# Designing a nanobody against RuvC

The target was the crossover junction endodeoxyribonuclease RuvC from Verrucomicrobiota.

Target sequence: MSFSLKKERFNGVVLGIDPSLRGTGLSVLSIDRGEPKLLFSTTLRNPQSLSFFDCLKNIIQGVQSALSQYPIDVAAIEQTIYVQNFQTAQTLGMVRGAILAVLVQRDLPIAEYSPLRVKQAVLGYGRASKQQIAKTLQQMLSLEESLPLDESDATAVALCRAFEK

Starting nanobody, numbered sequentially rather than by an antibody scheme: QVQLQESGGGLVQAGGSLRLTCALSERTSSIHVMGWFRQPPGKEREFVASLDWKGDITHYTDSVKGRFTISRDNAENTLYLQMNSLKTEDTAVYYCAAGRGLMMFDDEDVDYWGQGTQVTVSS

The two are predicted to dock like this:
Amino acid sequence: MSFSLKKERFNGVVLGIDPSLRGTGLSVLSIDRGEPKLLFSTTLRNPQSLSFFDCLKNIIQGVQSALSQYPIDVAAIEQTIYVQNFQTAQTLGMVRGAILAVLVQRDLPIAEYSPLRVKQAVLGYGRASKQQIAKTLQQMLSLEESLPLDESDATAVALCRAFEK
Amino acid sequence: QVQLQESGGGLVQAGGSLRLTCALSERTSSIHVMGWFRQPPGKEREFVASLDWKGDITHYTDSVKGRFTISRDNAENTLYLQMNSLKTEDTAVYYCAAGRGLMMFDDEDVDYWGQGTQVTVSS
């Protein structure tokens, strides 16, 4: 036992989540001794022809599939922010609620991060574009191609957890 | 290399049954979902059914619900499509498909295709 610095670094598998009715982003990061590695990412696409409830069913099943196929230790999700459109706010709230219900039923630890916090964690400042975040993540994780934006956002959220004590 | 091989196609009378089989040439942890698509004569290829790799979550297009069942054999790396109460509208080339994502609804979700097997339903 040489010193206490190592006690603060998270080790484990993080599920990052970017809620959306038609394009929920999921990202699975393995964190080992402070080093993140992307194990998997995907977008849960729901075609415009699907009803709202079928979209929820698919999102729930997609999150359940990720939890079944990877040994997730903690979920990281972006906080709901104010939106001008009442219908959009309700829809996002219901999607987020459906996802949270799945996580809670499994007693999975959940961390929430503001959009500002997510941008600061990746780039060190809060007014970065989504394209800047995706490019930074590609370099940080040594990816051959940049991630689709929804998956990039989910990955950025997961990194917030990785960088916490 | 992941390769998919379909079998079990053929000619069957309306109201009959047929079972399609898809063999996966090698195991890979990167495949999370498998499914079946079909291309009716003169039409675009369309989604039929999908199954997540653990076999717990299935999806079906509306026109086949209650008639078709997708399943897999853990020991054989084999996917099945049991087709019951067949209709002439089910006539198509059927393709086995595998994807690295968690969901499969259209060609965009497919990373590996089989070569296809013809199913013909006569009246």

Every structure and binding outcome here is a computed prediction, with no experimental measurement behind it.

## H59P

Under H59P, predicted affinity for the target went down. We began in the binder's CDR2, where H59 made a hydrogen bond to Q61 on a target helix. With proline there, the complex could not be modelled with confidence, so we had no new contacts to read. Proline cannot make that side-chain bond, and it also restricts the backbone; either could have mattered. The starting nanobody remained the reference, the best design so far.

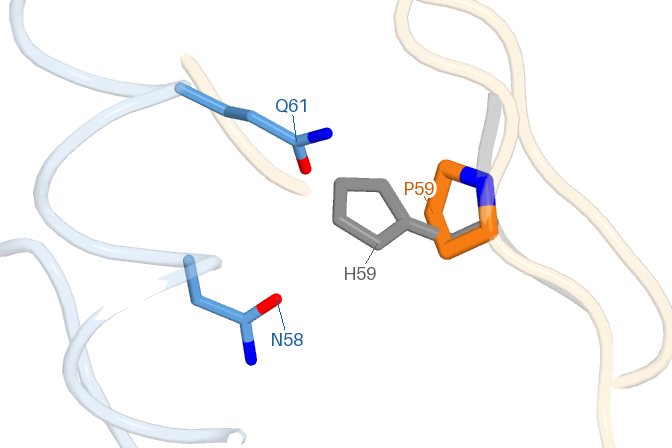
H59P, laid onto the earlier design's pose near target N58 and Q61, with the old side chain gray, the new one orange and target residues blue. Throughout, dashed lines are the polar contacts of just the one model drawn; a bond that most other predictions lack is treated as absent in the text.

## D109Q

D109Q was expected to improve binding. The binder's D109, in CDR3, had formed a salt bridge with R45 on a target strand, and the neutral glutamine only grazed that arginine. Binder D106 lost its bridge to R45 as well, while I57 and L102 came away from target Q61 and L44, respectively. Binder H59 gained packing against Q61, and binder K65 came close to the like-charged K57 of the target.

Giving up salt bridges hardly sounds like progress, and these contacts did not explain the gain. D109Q became the reference.

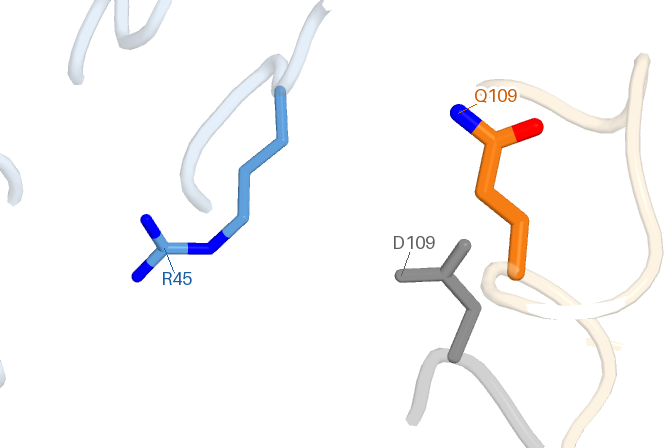
D109Q beside target R45.

## M103Q

Modelled binding to the target under M103Q was improved. In the reference, this CDR3 methionine lay against target L44, R45 and N58. Glutamine kept the packing on L44 and added a hydrogen bond to the backbone of R45. Nearby, binder L102 shifted off target G62 and S65 and back onto L44, and binder I57 returned to Q61.

Why might glutamine suit this spot? It has about the reach of methionine, but ends in an amide that can pair with an exposed backbone group. That combination of packing and polar anchoring plausibly accounted for the gain. M103Q was carried forward.

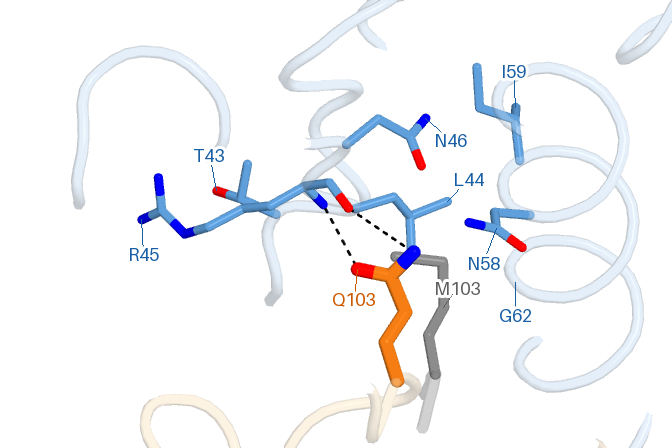
M103Q among target residues including L44, R45 and N58.

## F105L

Under F105L, computed affinity fell. The binder's F105, also in CDR3, rested against target N58. Leucine only brushed R45, N46 and N58, and binder L102 lost its packing on L44. The smaller side chain may have filled the space less well in this version of the loop. The reference kept its phenylalanine.

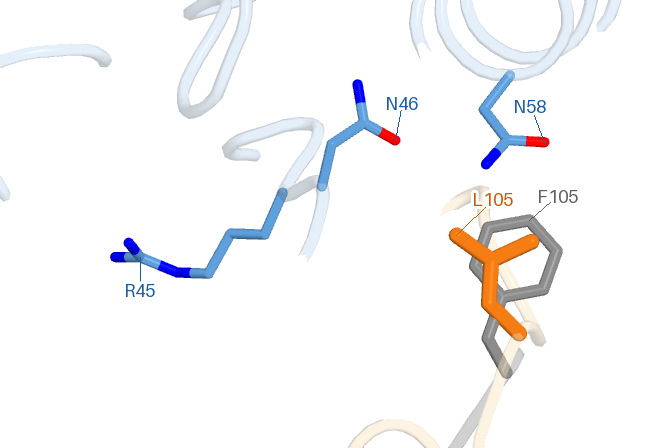
F105L near target R45, N46 and N58.

## D52N

D52N was predicted to weaken binding. Back in the binder's CDR2, aspartate and asparagine alike made only marginal contact with target S65, S68 and Q69, so the visible changes were among the neighbours. Binder K54 gained a hydrogen bond to the backbone of target S68, D56 also bonded to S68, and L102 settled against S65. In exchange, binder K54, I57 and L102 lost their packing on Q69, Q61 and L44, respectively.

Removing the charge may have rearranged the loop, with the new hydrogen bonds failing to repay the lost packing. D52 stayed.

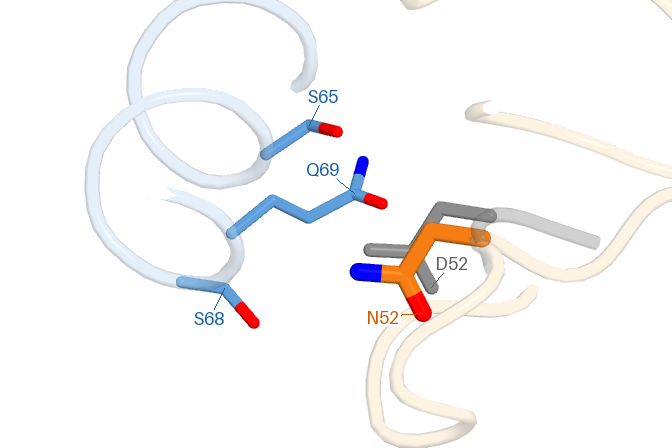
D52N facing target S65, S68 and Q69.

## K54V

Predicted binding under K54V was impaired. The binder's K54, in CDR2, packed against Q69 at the end of the target helix. Valine touched both S68 and Q69, so the contacts alone did not account for the decline. Perhaps a long, flexible, charged side chain suited this polar patch better than a short hydrophobic one. We kept the lysine.

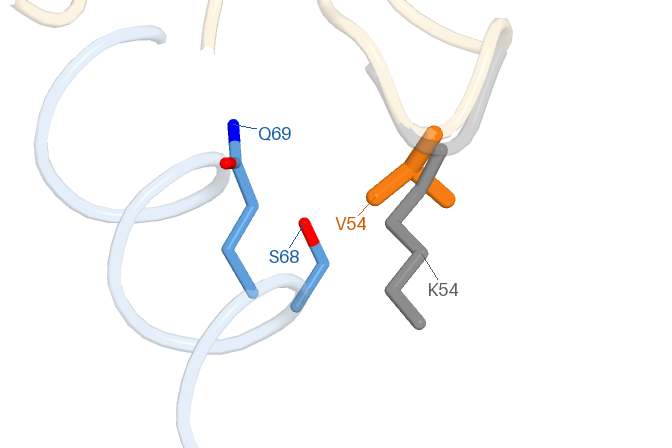
K54V beside target S68 and Q69.

## R100Q

Under R100Q, affinity for the target dropped in the prediction. The binder's R100, in CDR3, had only glancing contact with target F40, and the same was true of glutamine. Elsewhere, binder D52 gained a hydrogen bond to target S68. Nothing in that pattern explained a loss, and the reference was unchanged.

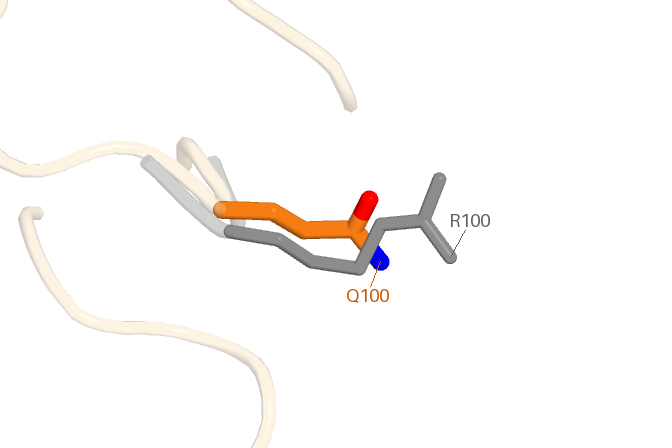
R100Q, with no target residue close enough to be drawn.

## R100T

R100T was expected to reduce binding. Threonine, short and branched, skimmed target F40 just as arginine had. The bond from binder D52 to target S68 appeared again, and this time binder L102 lost its packing on L44. That loss could have contributed, but glutamine had fared worse than the reference without it. Arginine was retained.

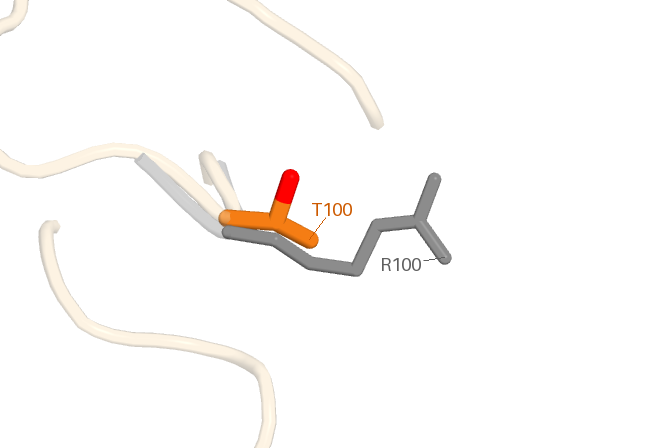
R100T, with no target residue near enough to show.

## R100A

Computed binding under R100A was weakened. Alanine, like arginine, hardly met target F40. Binder D52 once more bonded to S68, and binder L102 gained packing on S65.

So glutamine, threonine and alanine all fell short, although none gave up a substantial contact at this position. We might infer that the arginine's charge or length helped indirectly, perhaps by shaping CDR3, but the contacts could not settle that. R100 remained in the reference.

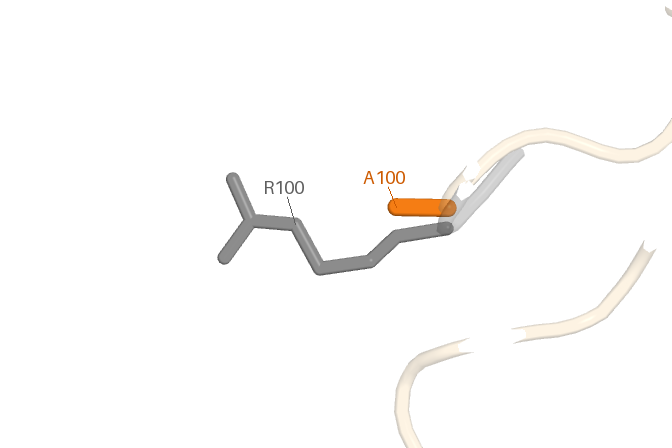
R100A, with no target residue within drawing range.

## F105L/E108K/Q109D

Under F105L/E108K/Q109D, predicted affinity went up. All these substitutions lay in the binder's CDR3. At 105, phenylalanine's packing on target N58 gave way to light leucine contacts with R45, P47 and N58. At 108, glutamate had held no consistent contact in the reference, whereas lysine packed against R45. At 109, the restored aspartate recovered its salt bridge to R45. Binder L102, meanwhile, came off target L44.

Notice that F105L alone had been unfavourable, and that removing D109 had earlier been favourable. One reading is that the best residue at each position depended on its neighbours, with lysine perhaps offsetting the negative charge of a crowded acidic loop. No substitution could take the credit individually. Together they became the reference, alongside M103Q.

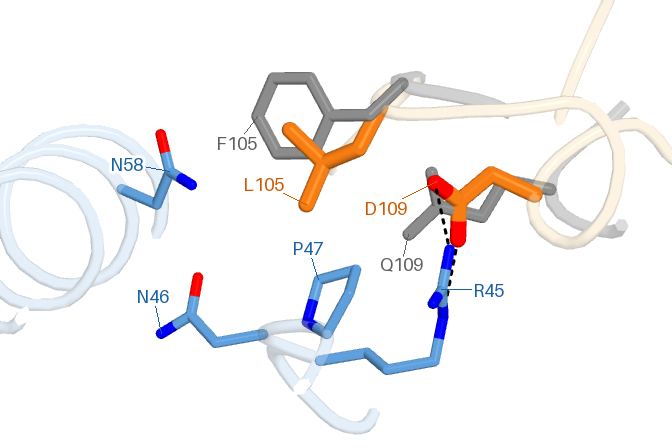
The F105L and Q109D substitutions near target R45, N46, P47 and N58.

## Q103G

Q103G was predicted to weaken binding greatly. The binder's Q103 had packed on target L44 and hydrogen-bonded to the backbone of R45. With glycine, no reliable binding arrangement emerged. Removing the side chain ruled out both of its interactions and probably loosened CDR3 too, which suggested that this glutamine was an anchor. It stayed in place.

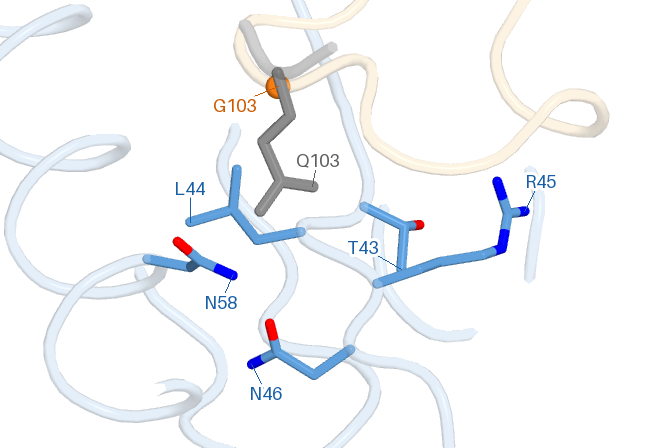
Q103G near target residues including L44, R45 and N58.

## M104F

Binding to the target under M104F was computed to be stronger. Neither methionine nor phenylalanine at this CDR3 position kept a stable contact with the target. The differences showed up in CDR2: binder K54 gained a backbone hydrogen bond to target Q69, while I57 lost its packing on S65 and H59 its hydrogen bond to Q61.

The aromatic ring might have supported the loop from within the nanobody, but the interface contacts offered no clear explanation. M104F joined the reference.

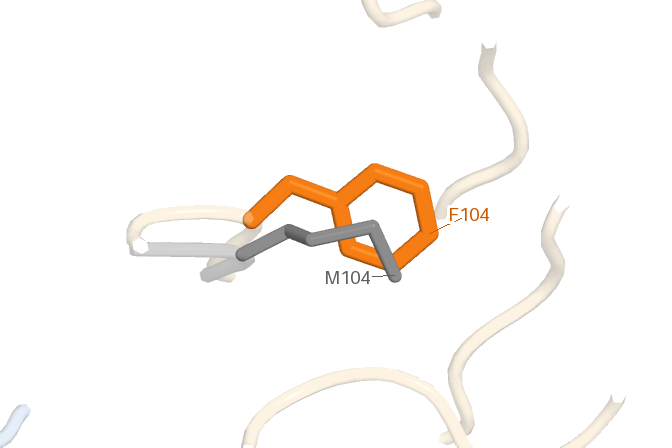
M104F, with no target residue close enough to appear.

## D109E

Under D109E, modelled affinity declined. Glutamate kept the charge and added just one methylene group, yet the salt bridge from binder position 109 to target R45 disappeared, leaving no lasting contact. Binder D106 lost its bridge too. Binder Q103 gave up both L44 and the R45 backbone, bonding instead to the backbone of target N58.

Lost salt bridges alone were an incomplete explanation, since D109Q had shed them and come out ahead in an earlier loop. Here, the longer side chain may also have dislodged the glutamine anchor. D109 was kept.

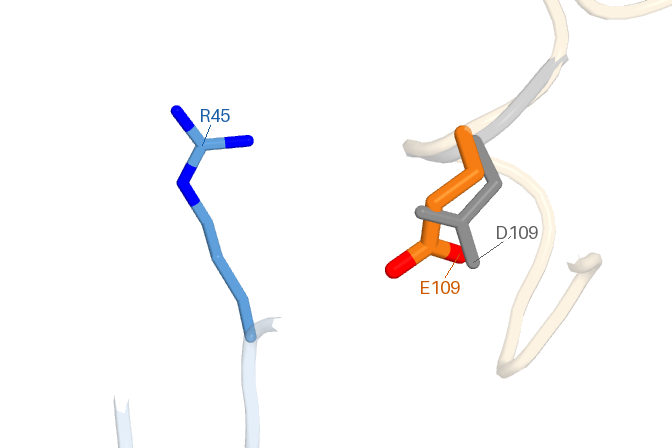
D109E beside target R45.

## Q103L

Q103L was expected to weaken binding sharply. Leucine at this binder position kept the packing on target L44 and also reached N58, Q61 and G62, but it could not make glutamine's hydrogen bond to the R45 backbone. Broader packing was not enough. With methionine, glycine and leucine all behind glutamine in their respective comparisons, the simplest inference was that this site rewarded a polar tip that could reach the backbone. The reference kept Q103.

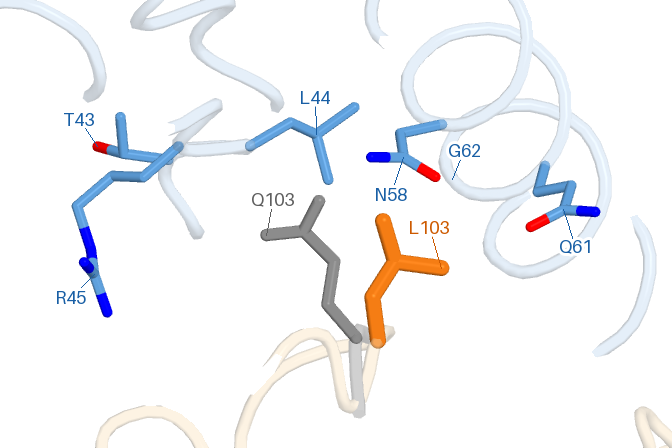
Q103L among target residues including L44, R45, N58, Q61 and G62.

## L102V/D106E/K108G

Predicted binding under L102V/D106E/K108G was severely impaired. In the reference's CDR3, L102 nestled against target F40, T42, S65 and A66, D106 formed a salt bridge with R45, and K108 packed on that same arginine. The variant could not be placed on the target with confidence. Valine shortened the hydrophobic reach, glutamate moved a charge outward, and glycine removed a side chain altogether. Any of these could have hurt, and we could not separate them. None was adopted.

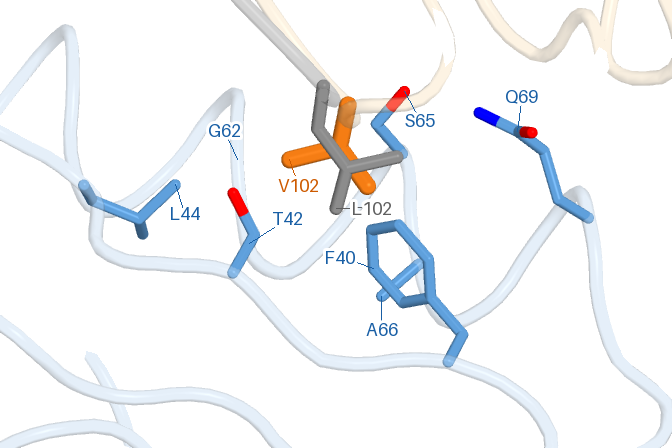
The L102V substitution among target residues including F40, T42, S65 and A66.

## What this target wants from a binder

The best design overall carried M103Q/M104F/F105L/E108K, with D109 back as it began. It was predicted to bind far better than the starting nanobody, through a confidently modelled interface.

Final sequence: QVQLQESGGGLVQAGGSLRLTCALSERTSSIHVMGWFRQPPGKEREFVASLDWKGDITHYTDSVKGRFTISRDNAENTLYLQMNSLKTEDTAVYYCAAGRGLQFLDDKDVDYWGQGTQVTVSS

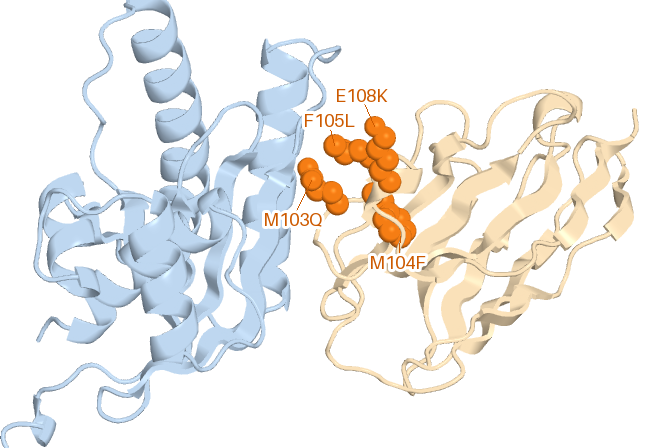
The whole final complex, with the target pale blue, the binder pale orange and the side chains that differ from the start as orange spheres.

The predictions favoured a CDR3 that combined packing with precise polar contacts. The clearest preference was for glutamine at binder position 103, lying on target L44 and bonding to the R45 backbone. Beside it, hydrophobic L102 sat between the target's strand residues F40 and T42 and helix residues S65 and A66. Target R45 was met by short acidic side chains at 106 and 109 and by packing from K108 and L105, the latter also touching N58. That arrangement was supported as a combination, rather than residue by residue.

Along the target helix, the favoured design was mostly polar. Binder D52 hydrogen-bonded to S65 and S68, K54 engaged Q69, H59 rested on Q61, and I57 added packing on Q64 and S68. In CDR1, H32, which was never varied, packed on F40 and bonded to Q69 and Y70. The predictions also preferred R100 and F104, despite their having little or no target contact.

They argued against glycine or a purely hydrophobic side chain at 103, proline at 59, valine at 54 and replacing R100 with the smaller neutral residues tried. Even the conservative D52N and D109E were disfavoured, so similar chemistry was no guarantee of a similar predicted fit.